The target is a YmaF family protein from Eubacteriales.

Target sequence: MVNHYHFYKFNSLTGEKHSHRLTGYTEYMFGIGLFHFHVYFGTTSFNGHYHIYSGITGLPIKTAHGHKHKIAGRLNMANSHCHYYENYTHENIECTGGKILKRVLS

Starting nanobody, numbered sequentially along the chain: EVQLVESGGRLVRTGGSLRLSCAASGSTFSRLDFGWFRQAPGKEREVVALIDSSGRGTWHADFVKGRFTISRDNAKNTVYLQMNSLKPEDTAVYYCAAADTLYYESYWGQGTQVTVSS

This is the structural model for those sequences.
Amino acid sequence: MVNHYHFYKFNSLTGEKHSHRLTGYTEYMFGIGLFHFHVYFGTTSFNGHYHIYSGITGLPIKTAHGHKHKIAGRLNMANSHCHYYENYTHENIECTGGKILKRVLS
Amino acid sequence: EVQLVESGGRLVRTGGSLRLSCAASGSTFSRLDFGWFRQAPGKEREVVALIDSSGRGTWHADFVKGRFTISRDNAKNTVYLQMNSLKPEDTAVYYCAAADTLYYESYWGQGTQVTVSS
């Protein structure tokens, strides 16, 4: 498995009659083969307030051209409430090292 | 369909050693990635050690690095976890897991209890 990361962009589950957007890039993979994960963290979009979040993805889920990971958790408390989120990353984004290796071998 | 059966979990004293085994059946063993996971009561399951299908790639969590070693024996369709220098905080149910690199399906064993006493 070539080292990689994922983009994500989605809204938290609606609670207290609103939601927040989570957007960002995961950290590079940790683990090996199909048993790998990604750390993610950030700050939600502002909607009168914002929330801080962090977590670790689920295991890889096969897609047509790569794989994605589940992102699920709870936003940190802000403005006397929190939100849950559950969605998926986009497909894996391979680092330059993988392409460089292929070019060297070809 | 992959079936995994763990064995070797038992009570040991602090500083002791133990070897866990995971027998796999029902699929092509050489295609599977494997891992050992553990779960203590009231805690989330955590990854301990991983080995890819080639057997050359391994990964160990920092909290077991230098103490635990994952290995595989393709002739016996078995994966091992050698556990040395055991500590009370290693007490948990240890689970074997496999992932099929063709179908991206994962499989779990029933778990084996490891208890480390002072």

All structures and effects described here come from computation, not from experiment.

The first variant carries p.Asp33Ser in CDR1 of the binder. Asp33 hydrogen-bonds to the backbone of target Leu34 and rests against target Phe35. With this change, predicted binding weakens. No reliable placement on the target emerges, possibly because serine is too short to make the same hydrogen bond. The starting design remains the parent sequence.

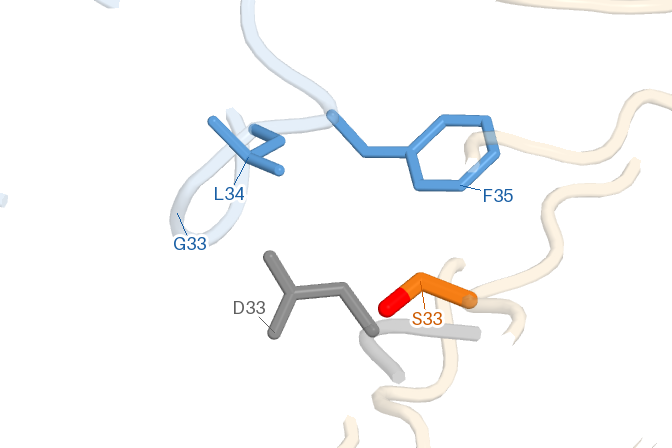
The p.Asp33Ser change beside target Gly33, Leu34 and Phe35, with the old side chain gray, the new one orange and target residues blue. Dashes in these pictures mark polar contacts in a single prediction; a bond that most other predictions lack is treated as absent in the text.

Nearby in CDR1, p.Gly35Ile replaces a glycine that only grazes target Phe35. The model reports severely impaired binding and cannot place the variant with confidence. Glycine has no side chain, so it may leave room for the target ring that isoleucine would take away. The binder keeps Gly35.

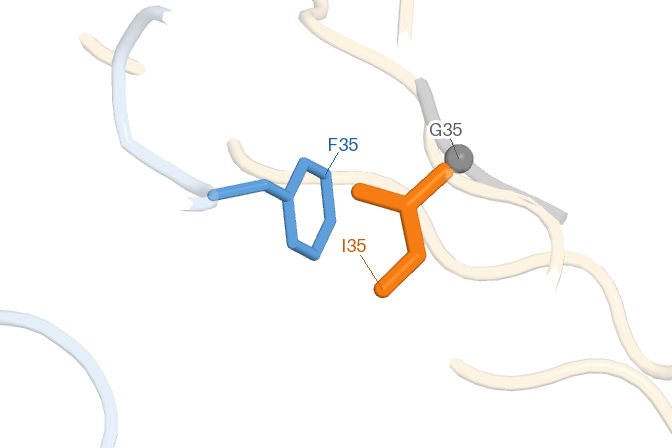
The p.Gly35Ile change near target Phe35, overlaid on the parent's pose.

In CDR3, p.Ala99Ile enlarges a residue that lies against target Leu34 and Phe35. If this change is engineered into the binder, the target is predicted to find it a tighter partner. Ile99 touches the same pair, while binder Phe37 gains contact with target Phe37 and binder Asp33 loses its packing against target Phe35. The added hydrocarbon probably covers the nonpolar target residues more fully. This variant becomes the parent sequence.

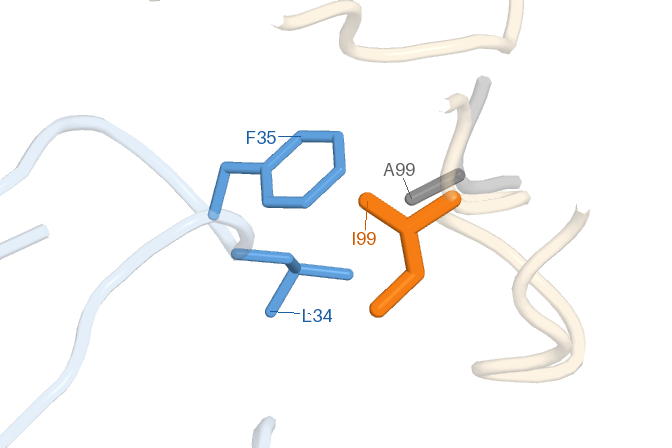
The p.Ala99Ile change beside target Leu34 and Phe35.

The next variant combines p.Gly57Ile, p.Ile99Leu, p.Leu102Asp and p.Tyr104Arg. In the parent sequence, Gly57 brushes target Ile32, Ile99 meets target Leu34 and Phe35, and the Leu102 backbone hydrogen-bonds to target Lys62. Tyr104 lies across target Leu34, Pro60, Ile61 and Lys62. Assessed against the target, the variant is expected to bind less strongly than the parent sequence, and it is dropped. Its placement is uncertain. New charges near a largely nonpolar surface may be costly, but no single change can be blamed.

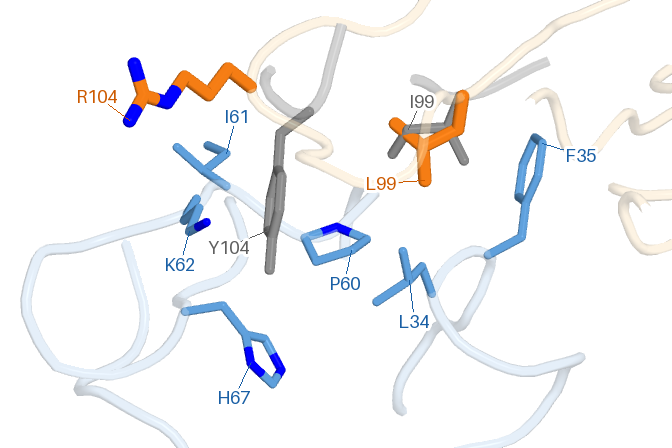
The p.Tyr104Arg and p.Ile99Leu changes with target Leu34, Phe35, Pro60, Ile61, Lys62 and His67.

The change p.Gly35Val returns to the binder glycine that lightly touches target Phe35. Owing to this change, the modelled complex weakens greatly, and no dependable arrangement is found. Valine is smaller than isoleucine, but both branch close to the backbone, which suggests that the site cannot hold such bulk. Glycine stays.

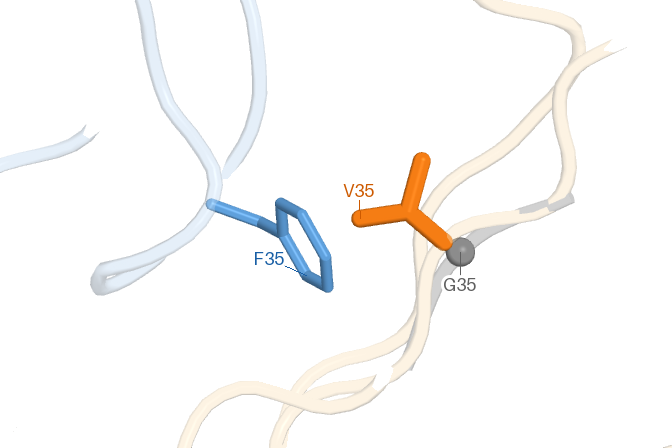
The p.Gly35Val change near target Phe35, overlaid on the parent's pose.

Another variant brings together p.Arg31Ser, p.Gly57Arg, p.Ile99Ala and p.Leu102Val. Binder Arg31 has no consistent target contact, and Gly57 skims target Ile32. Ile99 sits against target Leu34 and Phe35, while Leu102 bonds through its backbone to target Lys62. When you put these changes into the binder, predicted affinity falls sharply. The contacts cannot be assigned reliably. Undoing the earlier gain at position 99 may contribute, although its effect is not separable here. The parent sequence stands.

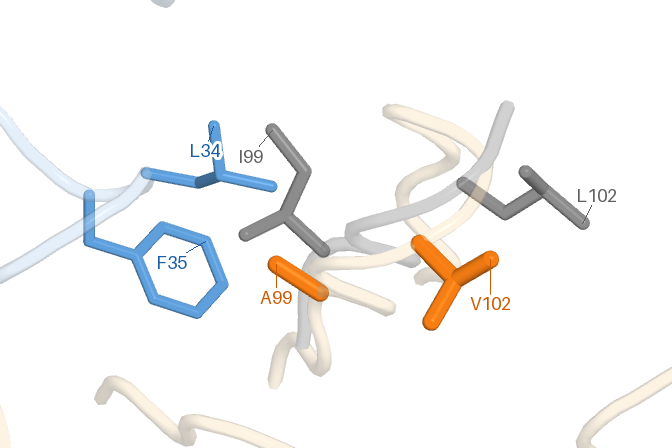
The p.Ile99Ala and p.Leu102Val changes beside target Leu34 and Phe35.

Next come p.Asp52Phe, p.Gly57Asp, p.Tyr104Thr and p.Ser106Tyr. Binder Asp52 and Gly57 make glancing contact with target Ile32, as Ser106 does with target Leu59. Tyr104 covers target Leu34 and the stretch from Pro60 to Lys62. With these changes, predicted binding weakens markedly, and the variant is set aside. It has no trustworthy placement. Loss of the broad ring at position 104 is one plausible cause among several.

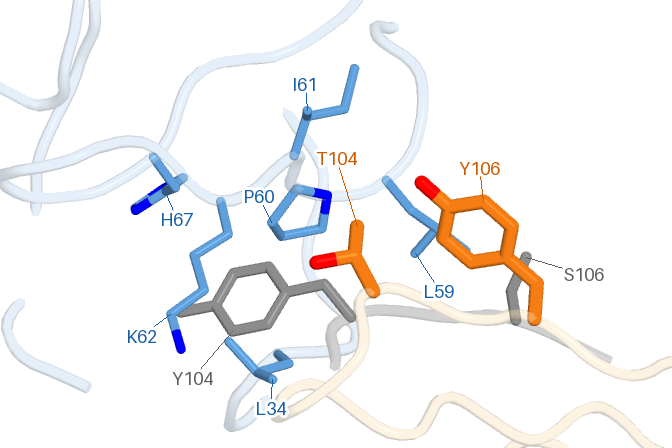
The p.Tyr104Thr and p.Ser106Tyr changes, overlaid on the parent's pose, with target Leu34, Leu59 to Lys62 and His67.

A related variant carries p.Asp52Asn, p.Gly57Arg, p.Ile99Ala and p.Ser106Tyr. Beforehand, binder Asp52 and Gly57 brush target Ile32, Ile99 contacts target Leu34 and Phe35, and Ser106 just reaches target Leu59. The model reports improved binding to the target.

Tyr106 now hydrogen-bonds to the backbones of target Leu34 and Pro60 and lies against target Leu34, Phe35 and Leu59. Asn52 and Arg57 remain peripheral, and Ala99 keeps its predecessor's partners. Binder Asp33 and Leu102 lose their hydrogen bonds, although Asp33 regains target Phe35, and Tyr104 trades target Pro60 for His67. The new tyrosine is the likeliest contributor, yet it also appears in the preceding variant, so the credit belongs to the combination. All four changes enter the parent sequence.

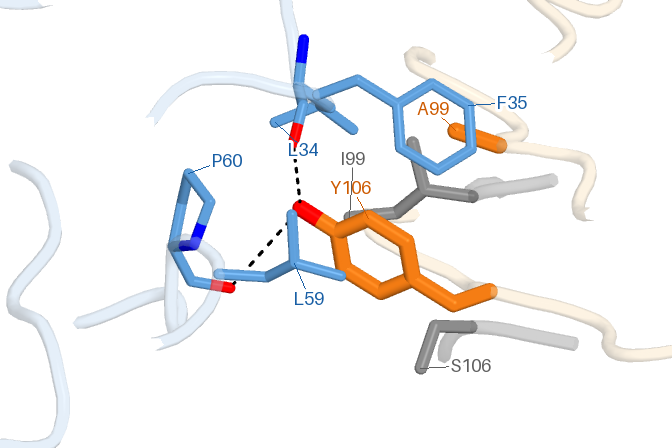
The p.Ser106Tyr and p.Ile99Ala changes with target Leu34, Phe35, Leu59 and Pro60.

On this background, p.Ala99Leu replaces the alanine beside target Leu34 and Phe35. If leucine is engineered in here, the target is expected to find the binder a looser partner. Leu99 touches the same residues, but binder Tyr106 loses its packing against target Leu34, and Tyr104 shifts from target His67 to Pro60. Isoleucine helps here when position 106 is serine, so either leucine's shape or competition with the tyrosine may explain the difference. Ala99 is retained.

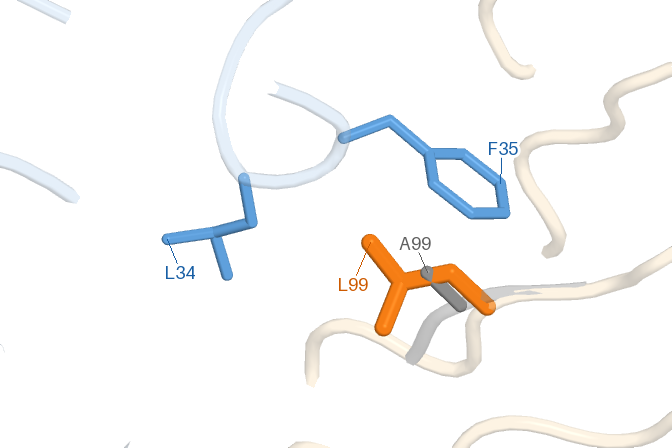
The p.Ala99Leu change beside target Leu34 and Phe35.

In CDR2, p.Leu50Asp replaces a leucine that contacts target Gly31, Ile32 and Phe35. When binding is computed, the variant binds more strongly than the parent sequence. Asp50 stays against target Phe35 and forms a hydrogen bond to the backbone of target Ile32. Binder Asp33 and Leu102 recover their hydrogen bonds, Tyr106 loses its bond to target Leu34, and Tyr104 exchanges target His67 for Pro60. Even a hydrophobic loop has polar backbone groups, and satisfying one probably outweighs the lost packing. Asp50 is carried forward.

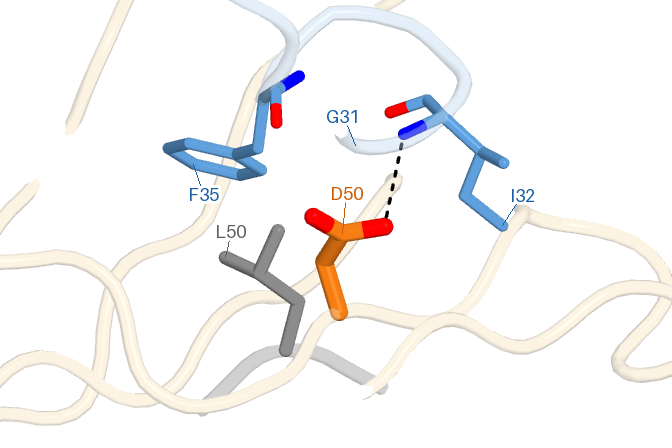
The p.Leu50Asp change with target Gly31, Ile32 and Phe35.

The change p.Tyr104Ala alters the CDR3 residue that spans target Leu34, Pro60, Ile61 and Lys62. Owing to this change, the predicted complex weakens. Ala104 reaches only target Lys62, and a renewed hydrogen bond from binder Tyr106 to the target Leu34 backbone does not compensate. The ring seems useful because it bridges two target segments, which a methyl group cannot do. Tyr104 stays.

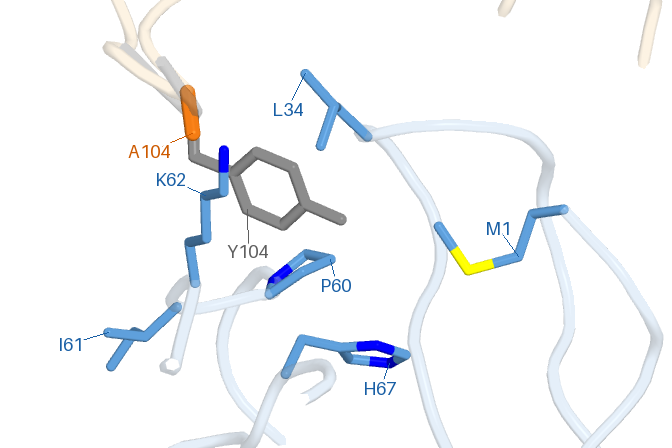
The p.Tyr104Ala change with target Met1, Leu34, Pro60, Ile61, Lys62 and His67.

The following variant combines p.Phe34Ile, p.Arg57Lys, p.Thr101Val and p.Tyr106Arg. Binder Phe34 and Arg57 graze target Phe35 and Ile32, respectively, and Thr101 rests on target Leu34. Tyr106 contacts target Leu34, Phe35 and Leu59 and bonds to the target Pro60 backbone. When you put these changes into the binder, computed affinity drops steeply.

Arg106 bonds to the backbones of target Leu34 and Pro60 and lies along target Leu59 and Pro60, but loses the packing against Leu34 and Phe35. The other replacements largely preserve their contacts. The missing aromatic ring may matter most, though this variant does not isolate it. None of the changes is kept.

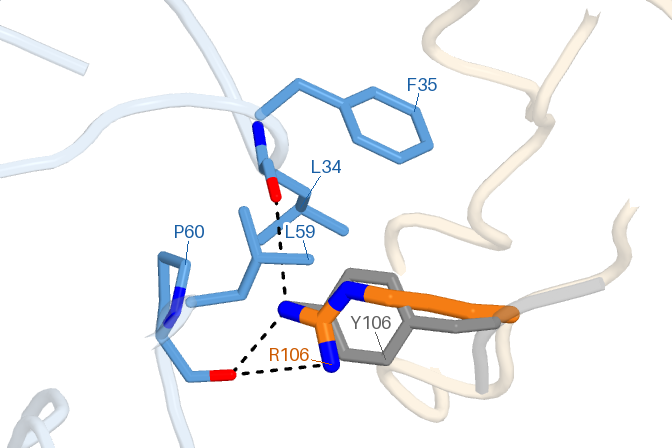
The p.Tyr106Arg change with target Leu34, Phe35, Leu59 and Pro60.

Back in CDR2, p.Asp50Thr replaces the aspartate that bonds to the target Ile32 backbone and touches target Phe35. With threonine, predicted binding holds roughly steady. Thr50 reproduces both interactions, and binder Asn52 settles against target Ile32. This suggests that hydrogen bonding matters more here than negative charge. The parent sequence keeps Asp50.

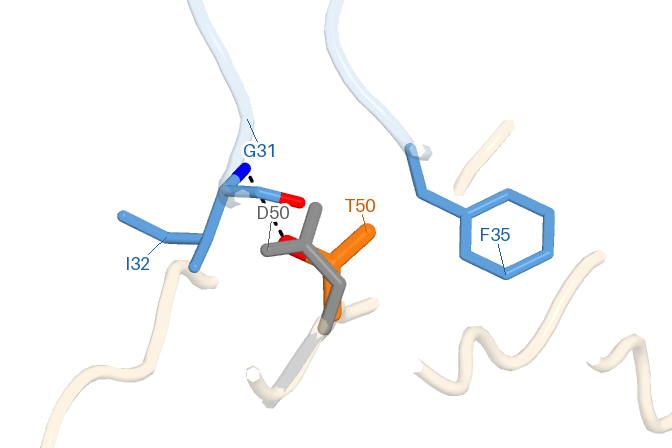
The p.Asp50Thr change with target Gly31, Ile32 and Phe35.

In CDR3, p.Ala98Ser adds a hydroxyl to a residue in faint contact with target Phe35. The model reports essentially unaltered binding. Ser98 is just as peripheral, so the small addition apparently neither obstructs nor assists the interface. Ala98 remains.

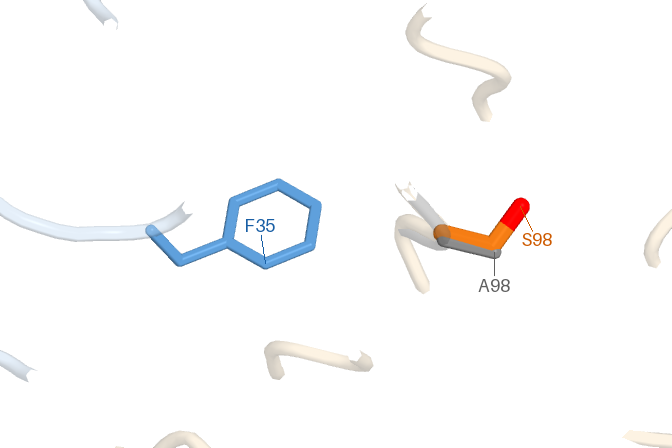
The p.Ala98Ser change near target Phe35.

One position along, p.Ala99Glu replaces the alanine resting against target Leu34 and Phe35. If this change is engineered into the binder, the target is predicted to find it a much looser partner. No convincing bound arrangement results. Glutamate would probably bury a charge against two nonpolar side chains, losing its surrounding water with little in return. The change is discarded.

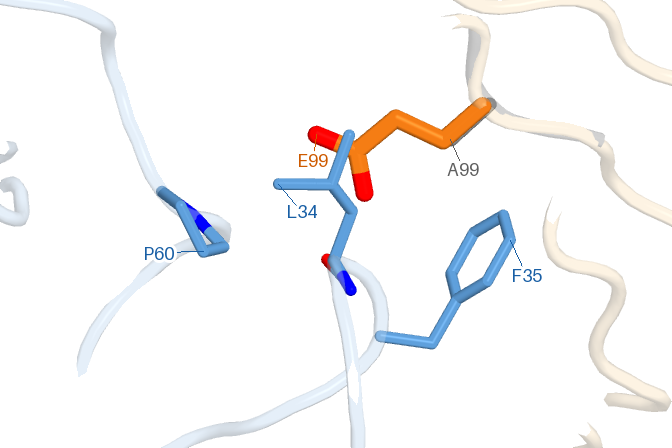
The p.Ala99Glu change, overlaid on the parent's pose, with target Leu34, Phe35 and Pro60.

In CDR1, p.Phe34Met replaces a ring-bearing residue that scarcely meets target Phe35. Assessed against the target, the variant is expected to bind about as strongly as the parent sequence. Met34 makes equally slight contact, which suggests that the interface does not depend on a ring here. The binder retains Phe34.

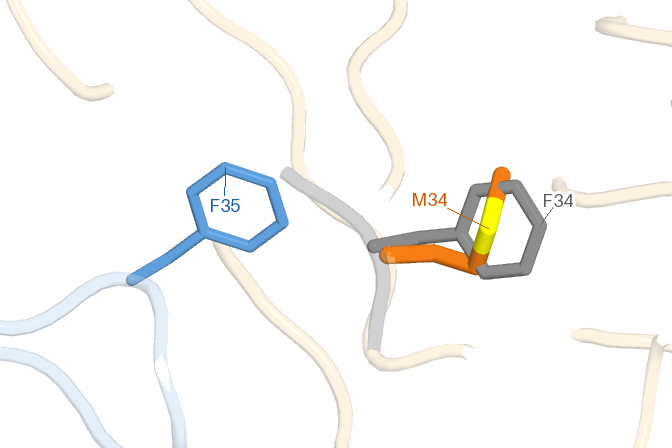
The p.Phe34Met change near target Phe35.

The change p.Ala98Tyr revisits the binder alanine at the edge of target Phe35. Owing to this change, the modelled complex weakens severely. Tyr98 still only brushes that residue, but three hydrogen bonds disappear: binder Asp33 to target Leu34, binder Leu102 to target Lys62, and binder Tyr106 to target Pro60. New contacts, including a bond from Tyr106 to the target Leu34 backbone, do not offset the loss. Since serine is tolerated, the larger ring may displace neighboring binder loops. The parent sequence is unchanged.

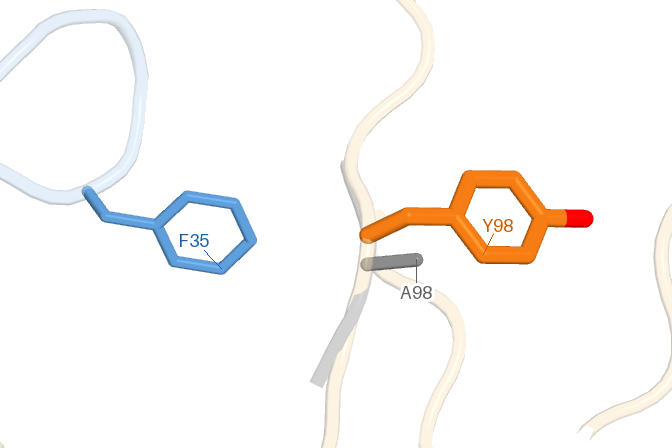
The p.Ala98Tyr change near target Phe35.

The best design overall carries p.Leu50Asp, p.Asp52Asn, p.Gly57Arg and p.Ser106Tyr, with position 99 back at its original alanine. It is predicted to bind far better than the starting nanobody, and its interface is modelled with moderate confidence.

Final sequence: EVQLVESGGRLVRTGGSLRLSCAASGSTFSRLDFGWFRQAPGKEREVVADINSSGRRTWHADFVKGRFTISRDNAKNTVYLQMNSLKPEDTAVYYCAAADTLYYEYYWGQGTQVTVSS

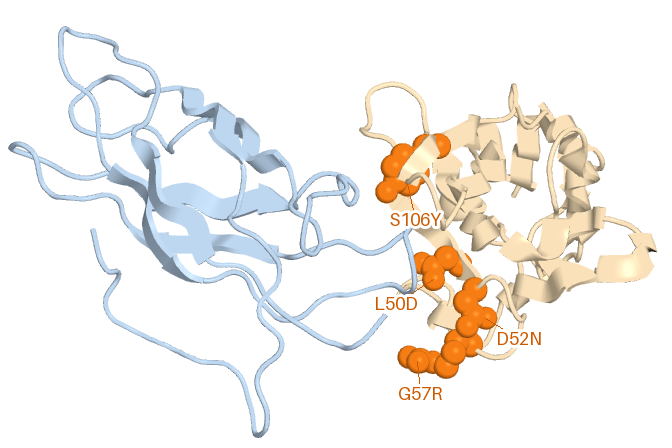
The whole final complex, with the target pale blue, the binder pale orange and side chains that differ from the start as orange spheres.

The predictions favor a binder that surrounds target Leu34 and Phe35 with nonpolar surface while hydrogen-bonding to the nearby loop backbone. In the final model, binder Phe37, Ala97, Ala99 and Thr101 supply much of that surface, with Trp59 covering target Phe30 to Ile32 and Val47 meeting target Phe37. Tyrosines at binder positions 104 and 106 link this patch to the target segment from Leu59 to Lys62, although only Tyr104 is tested on its own. For hydrogen bonds to the target backbone, the favored binder residues are aspartate at 33 and aspartate or threonine at 50, while the backbone of binder Leu102 engages target Lys62.

The predictions also favor leaving room: glycine at binder position 35, a small residue at 98, and alanine at 99 alongside Tyr106, with isoleucine at 99 helpful in the Ser106 background. The choices to avoid are branched side chains at 35, serine at 33, a bulky ring at 98, leucine or glutamate at 99, and removal of the ring at 104 or, less certainly, at 106.